# A nanobody against formate dehydrogenase subunit delta

The target is formate dehydrogenase subunit delta from Pseudonocardia.

Target sequence: MKREESSIPTNVRMANDLAPYVRHFPAAVAHVELAEYLRRYWDSRMRLALFAQIDADQSGSDPLVLAAVALLRGQGTSLPDGP

Starting nanobody, numbered sequentially along the chain: QVQLVESGGGLVQAGGSLRLSCAVSGRTLNIVSVGWFRQAPGKEREFVATIYWSSGRTLYADSVKGRFTISRDTAKNMVFLQMNSLKIEDTALYYCAVRQAVFSGGGSPSGAKIYWGQGTQVTVSS

This is the structural model for those sequences.
Amino acid sequence: MKREESSIPTNVRMANDLAPYVRHFPAAVAHVELAEYLRRYWDSRMRLALFAQIDADQSGSDPLVLAAVALLRGQGTSLPDGP
Amino acid sequence: QVQLVESGGGLVQAGGSLRLSCAVSGRTLNIVSVGWFRQAPGKEREFVATIYWSSGRTLYADSVKGRFTISRDTAKNMVFLQMNSLKIEDTALYYCAVRQAVFSGGGSPSGAKIYWGQGTQVTVSS
């Protein structure tokens, strides 16, 4: 238990490390910003590995990461937009 | 480093219109999004609108949807917020914010940074 961060899968840990960079936004926006980052700057291999690692065990994941991944994977993979 | 210069704030009557501008300069590669936030006295900073740089997609707070329009000029690295049908509750200090991806020395995405402007005051009078 005291080594939870060292036992966190690599892609989950990398995604958790992004959460501070979006925390200035309200939560409803922060997860959209994080999802757009992952869509734009992580390749499909990195995203699929993240999904598999979360599916195996969610307990090491930041809530913003879980919300962003749900957005990326859910309902046709669309993010909210205005156009 | 990224520098932000906001302009276009002022005093306007309710029902009127105002256009805010944000000029983004300096190290401007890998912009994820540029957005507007606002803070009224005694309230927490609230999201207003954002535009995603590569796709052009926009996102609006429910309180401004249909009245405000965010747009961009990628050639000039400028973002605009057109505010129509202004209400007294729109009175706030409006901040431009830029989120930029950061890469490690090997070219892998390793984080993001957010840069804030100093804000421009919008005051809506009855």
């Amino acid at each position: 238990m005291k080594r939870e961060e060292s036992s966190i899968p690599t892609n989950v840990r990398m995604a958790n490390d992004l959460a501070p960079y979006v925390r200035h936004f309200p939560a409803a926006v922060a997860h959209v910003e994080l999802a757009e980052y992952l869509r734009r700057y992580w390749d499909s291999r990195m995203r699929l590995a993240l999904f598999a690692q979360i599916d195996a065990d969610q307990s090491g994941s930041d809530p913003l990461v879980l919300a962003a991944v749900a957005l990326l994977r859910g309902q046709g993979t669309s993010l909210p937009d205005g156009p | 480093q990224v520098q932000l210069v906001e302009s276009g704030g002022g005093l306007v009557q309710a029902g009127g219109s105002l256009r805010l501008s944000c000029a983004v300069s300096g190290r401007t590669l890998n912009i994820v999004s540029v957005g507007w936030f606002r803070q009224a006295p005694g309230k927490e900073r609230e999201f207003v609108a954002t535009i995603y740089w590569s796709s052009g997609r926009t996102l609006y707070a429910d309180s401004v949807k249909g009245r405000f329009t965010i747009s961009r000029d990628t050639a000039k690295n400028m973002v605009f917020l057109q505010m129509n049908s202004l209400k007294i509750e729109d009175t706030a200090l409006y901040y431009c914010a830029v989120r930029q991806a950061v890469f490690s020395g090997g070219g892998s995405p390793s984080g993001a940074k957010i840069y804030w402007g100093q804000g421009t005051q919008v005051t809506v009078s009855s």

Every structure and outcome here is a computer prediction, and none has been checked by experiment.

## Round 1: K113E

This substitution reverses a charge in the binder's CDR3. The starting design has no reliable pose, so K113 has no known partner. The variant ranks lower. It too lacks a pose, leaving no contacts to explain the drop.

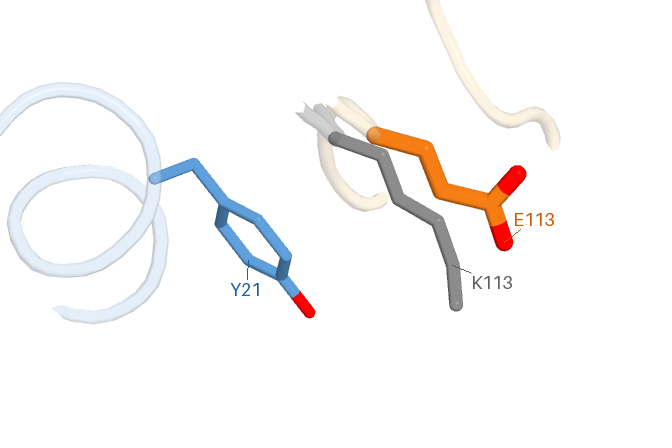
K113E beside target Y21, with the old side chain gray, the new one orange and target residues blue. Throughout, dashed lines are the polar contacts of just the one model drawn; the text follows the consensus of the predictions, so the two can differ.

## Round 2: V32W and R99I

Binder V32 in CDR1 becomes a bulky tryptophan, and R99 in CDR3 a branched hydrophobic residue. Neither has established contacts. The pair ranks lower, and the binding mode stays uncertain.

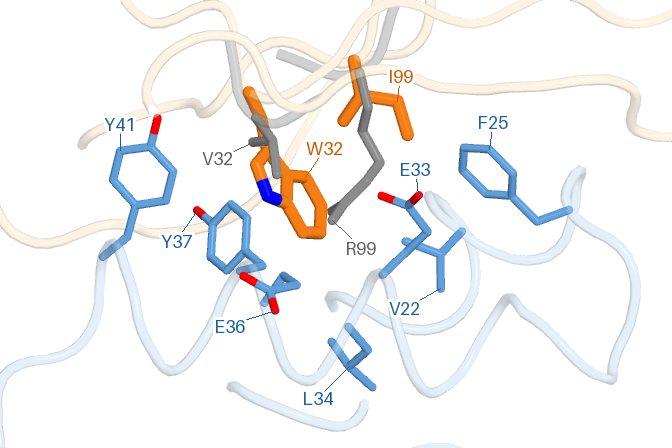
V32W and R99I with target V22, F25, E33, Y37 and Y41.

## Round 3: I31Y and K113I

With no starting contacts to go on, this round adds a ring to CDR1 and removes a charge from CDR3. The result ranks lower, and the added hydrophobic surface brings no dependable pose.

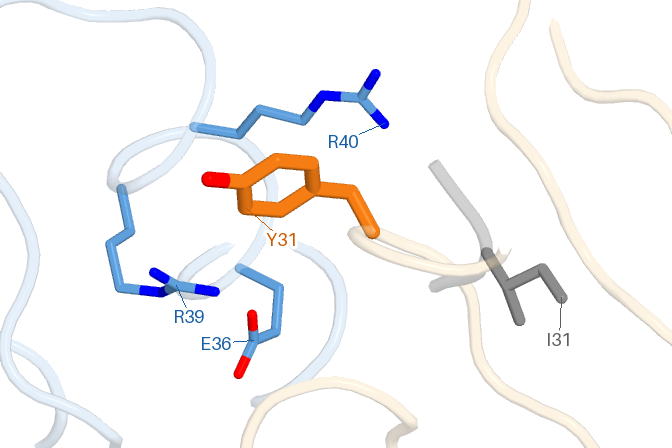
I31Y near target E36, R39 and R40, with the old binder laid onto the new pose.

## Round 4: G56A and A101R

G56 in CDR2 gains a methyl group, and A101 in CDR3 a long, positive side chain. Neither has a known partner beforehand. The ranking is essentially unchanged. Neither new residue touches the target consistently, and the starting sequence remains the working design.

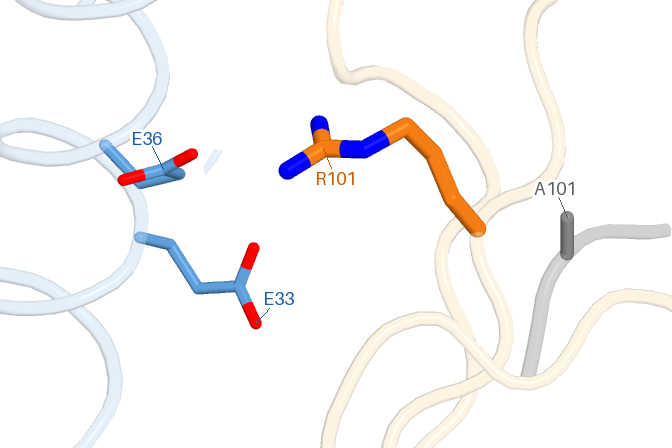
A101R near target E33 and E36, with the old binder laid onto the new pose.

## Round 5: R57Y and G111S

Tyrosine replaces R57 in CDR2 and serine replaces the flexible G111 in CDR3, both without defined contacts. This variant ranks lower. No credible pose emerges to show why.

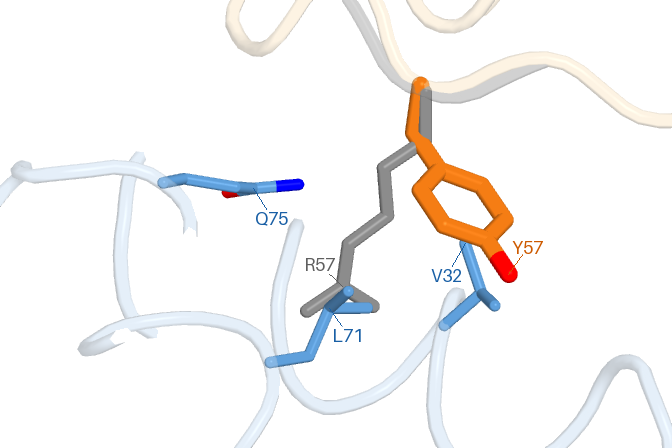
R57Y near target V32, L71 and Q75, with the old binder laid onto the new pose.

## Round 6: R99P and A112S

Proline constrains the CDR3 backbone at 99, while serine adds a hydroxyl at 112. The old residues have no assignable partners. Together the substitutions rank lower, and the complex remains ill-defined.

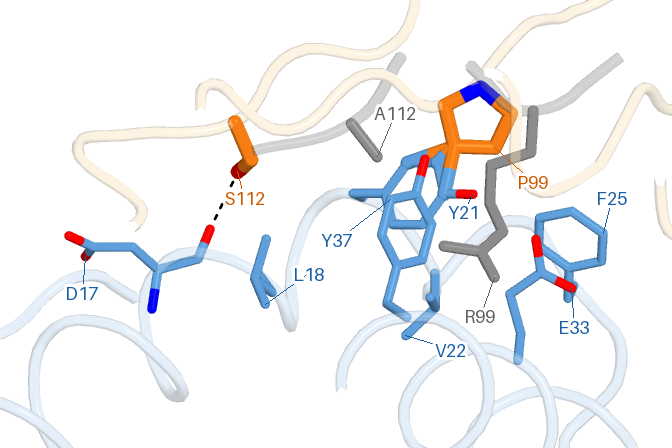
R99P and A112S with target L18, Y21, V22, F25, E33 and Y37.

## Round 7: I31L and R99L

Leucine replaces both I31 in CDR1 and R99 in CDR3, neither of which has known contacts. The design ranks far higher and becomes the working design.

A defined pose appears. The backbone of L31 hydrogen-bonds to target Y41, and L99 grazes target Y21, V22, F25 and E33. Leucine plausibly suits this largely hydrophobic patch better than arginine, although removing the charge did not suffice in rounds 2 and 6. The credit belongs to the pair.

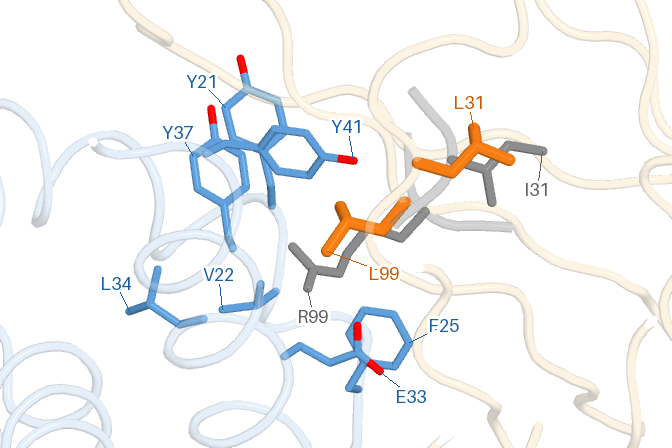
R99L and I31L with target Y21, V22, F25, E33, Y37 and Y41.

## Round 8: S110I and K113E

In CDR3, S110 lightly touches target L18 and Y37, and K113 brushes target Y21. The double substitution ranks higher, and both changes are carried forward.

I110 skims only Y37, and E113 still brushes Y21. Elsewhere, binder framework residues F37 and F47 settle against target H24 and F25, respectively. Binder R57 leaves target P80, and binder P109 leaves target Y37 and Y41. The gain may come from this reseating. K113E alone ranked lower in round 1, so its effect may depend on context, or S110I may be responsible.

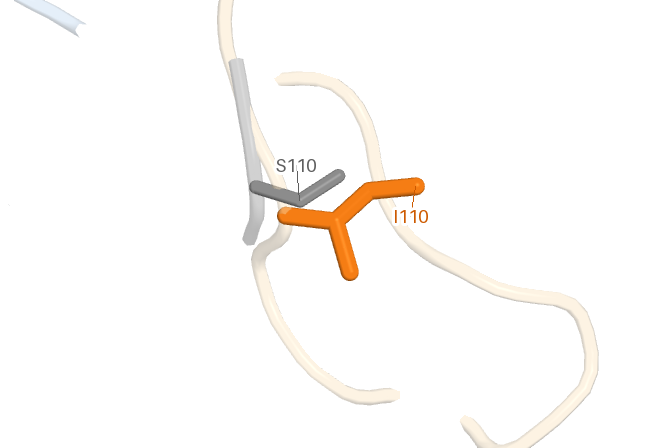
S110I, with no target residue close enough to be drawn.

## Round 9: S54L and L99K

S54 in CDR2 hydrogen-bonds to target E36 and R39 and rests against R40. L99 lies lightly on target Y21, V22 and E33. The variant ranks far lower, and the defined pose disappears. Returning a positive charge to the hydrophobic patch at 99 is a plausible cause, though the serine's hydroxyl is lost too.

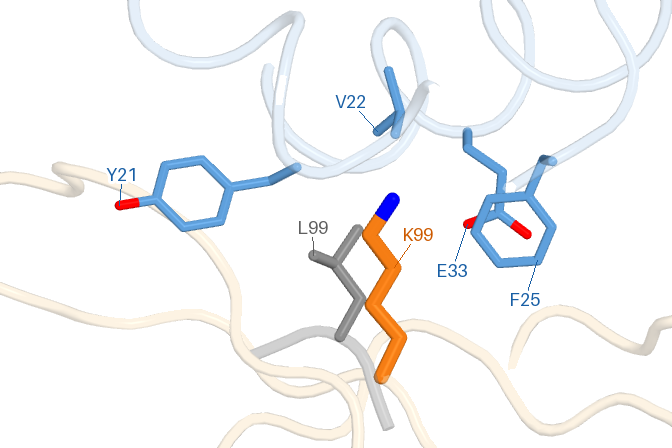
L99K with target Y21, V22, F25 and E33.

## Round 10: S54M and L59V

Both positions lie in CDR2, where S54 bonds to target E36 and R39 and L59 covers target V29 and V32. The ranking holds about level, so the working design stays.

M54 keeps the serine's packing against R40 but loses its hydrogen bonds. V59 reaches only V29, while binder T50 gains contact with target F25. The serine's bonds therefore seem dispensable here, which points toward L99K as the larger problem in round 9.

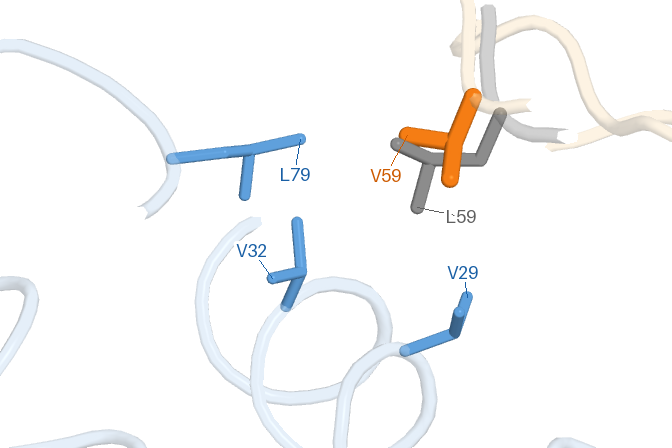
L59V with target V29, V32 and L79.

## Round 11: N30D and L59T

N30 in CDR1 lies against target Y41, and L59 against target V29 and V32. With both replaced, the design ranks far lower. No reliable pose survives. Threonine resembles the tolerated valine in shape, so its hydroxyl may be unwelcome among the target's valines, but the new charge beside Y41 could equally be responsible.

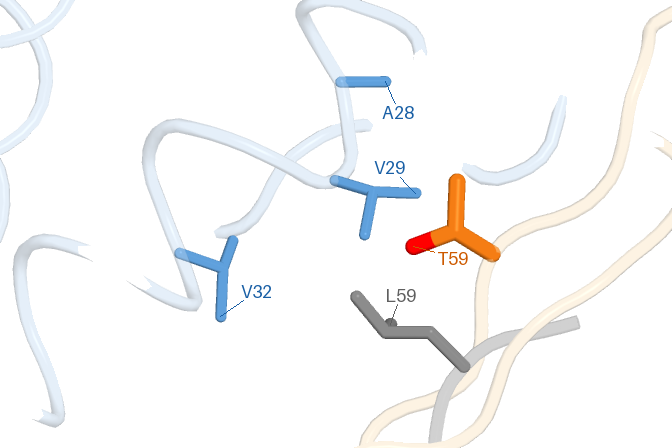
L59T with target A28, V29 and V32.

## Round 12: Y52F

Y52 in CDR2 lies across target V32, E33 and E36 and hydrogen-bonds to E33. Removing its hydroxyl gives a design that ranks higher, and F52 joins the working design.

The ring keeps the same packing partners, and binder L99 now sits firmly against target Y21 and E33. The lost hydrogen bond may have been worth less than the closer fit that follows.

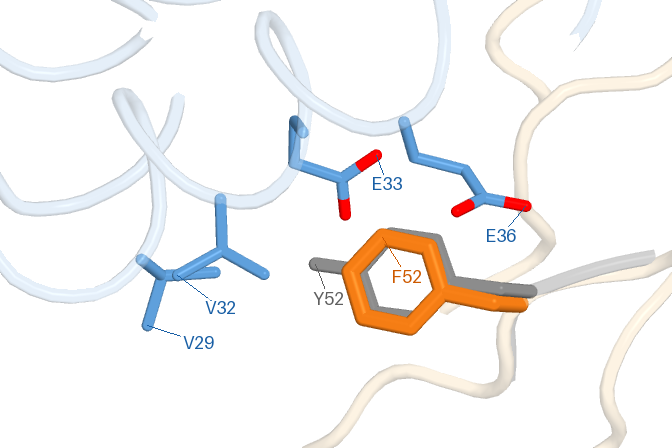
Y52F with target V29, V32, E33 and E36.

## Round 13: V32I

The binder's V32 nestles against target E36, Y37 and Y41, and isoleucine adds a single carbon. The variant ranks far lower.

I32 has the same partners, but hydrogen bonds from binder T50 to target E33 and from binder S54 to target R39 are lost. New contacts of binder R57 with target L79 and binder P109 with target Y37 do not compensate. The site appears too tight for a larger residue.

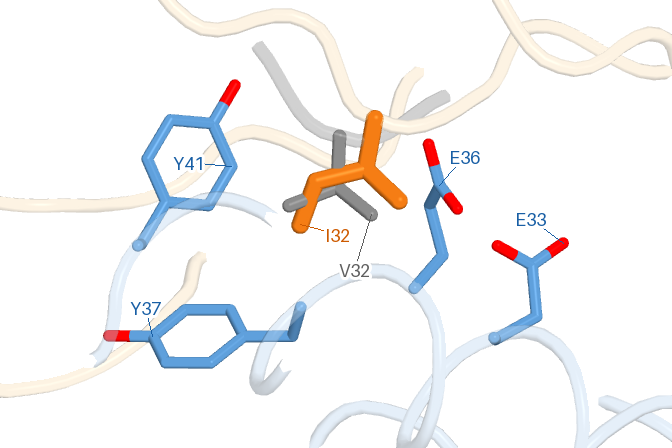
Binder V32I with target E33, E36, Y37 and Y41.

## Round 14: A101P

A101 in CDR3 sits against target Y37 and Y41. With proline there, the design ranks lower. P101 touches both tyrosines and binder P109 gains contact with Y41, but the backbone hydrogen bond from binder L31 to Y41 disappears. The rigid ring probably disturbs how the loops meet this tyrosine.

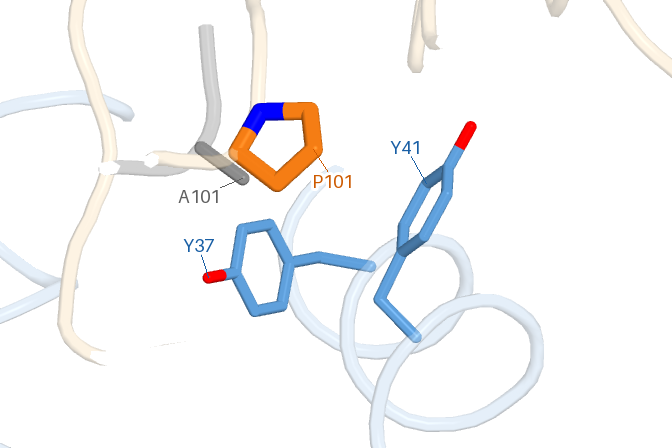
A101P with target Y37 and Y41.

## Round 15: F52I

The binder's F52 ring rests on target V32, E33 and E36. Isoleucine in its place ranks far lower. I52 only grazes V32 and E33, the pose shifts, and binder L99 loses its packing against target Y21. Hydrophobicity alone seems insufficient where both phenylalanine and tyrosine offer a broad, flat face.

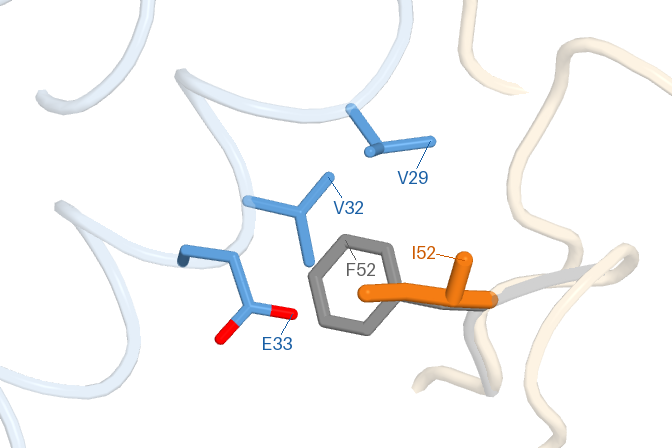
F52I with target V29, V32 and E33, with the old binder laid onto the new pose.

## Round 16: L99G

Glycine removes the leucine side chain that presses on target Y21 and E33. The result ranks lower.

G99 hardly reaches Y21. Binder V32 loses contact with target E36, and binder T50 its hydrogen bond to E33, although the backbone of binder N30 gains one to target Y41. Leucine likely fills space that helps seat the neighboring loops.

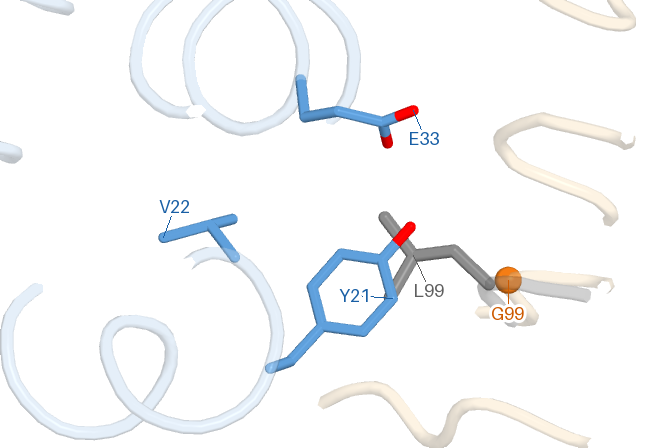
L99G with target Y21, V22 and E33.

## Round 17: G111P and E113D

In CDR3, the G111 backbone hydrogen-bonds to target Y37, and E113 just reaches target Y21. This pair ranks far lower.

P111 leans on Y21, which D113 still brushes, and binder L99 loses its packing there. The backbone of binder I110 takes over the bond to Y37, and binder P109 meets target M14. Proline, rigid and lacking a backbone NH, may reshape the loop, but its effect cannot be separated from that of E113D.

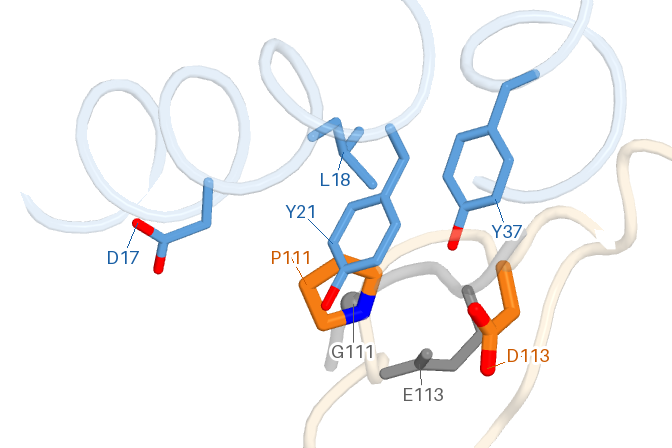
G111P and E113D with target D17, L18, Y21 and Y37.

## Round 18: N30L and F52I

N30 contacts target Y41, while F52 spans target V32, E33 and E36. Replacing both ranks far lower and leaves no dependable pose. F52I alone caused a large drop, so this shows little about N30L except that it offers no rescue.

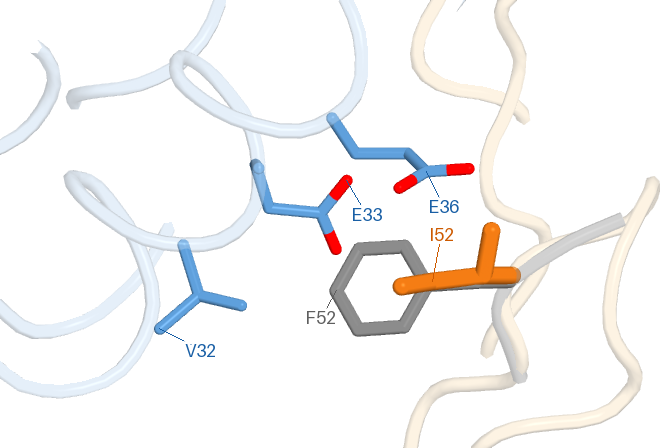
F52I with target V32, E33 and E36, with the variant laid onto the earlier design's pose.

## The resulting design and what the target favors

The best design is that of round 12, carrying I31L, Y52F, L99 in place of R99, S110I and K113E. It ranks far higher than the start and has a confidently predicted interface.

Final sequence: QVQLVESGGGLVQAGGSLRLSCAVSGRTLNLVSVGWFRQAPGKEREFVATIFWSSGRTLYADSVKGRFTISRDTAKNMVFLQMNSLKIEDTALYYCAVLQAVFSGGGSPIGAEIYWGQGTQVTVSS

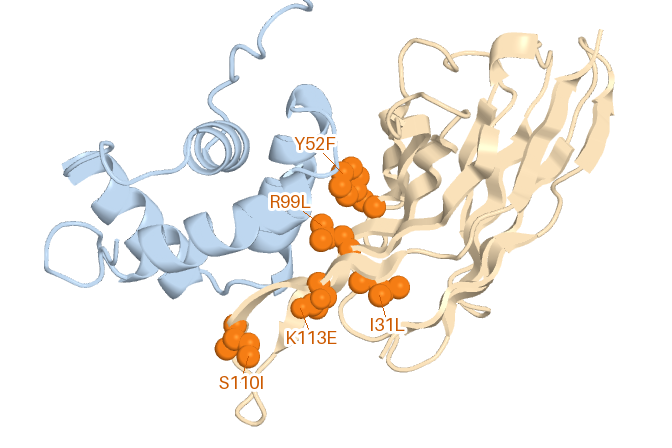
The whole final complex, with the target pale blue, the binder pale orange and side chains that differ from the start as orange spheres.

The predictions favor close, mostly hydrophobic packing against the target's helices. At binder position 52 they prefer an aromatic ring, phenylalanine over tyrosine, across target V32, E33 and E36. At 99 they favor leucine against target Y21 and E33. Around target Y37 and Y41, they favor a compact valine at 32 and alanine at 101, with backbone hydrogen bonds from binder L31 and G111.

In the final model, binder S33 and T50 hydrogen-bond to target E33. Binder F37, R45, F47, I114 and W116 gather around the target's H24–P26 loop, though none was varied. Positions 54 and 59 look more forgiving, accepting methionine and valine together.

The predictions argue against extra bulk at 32, proline at 101, loss of the ring at 52 and glycine at 99. On the weaker evidence of paired substitutions, they also disfavor a positive charge at 99, proline at 111, aspartate at 30 and a polar residue at 59.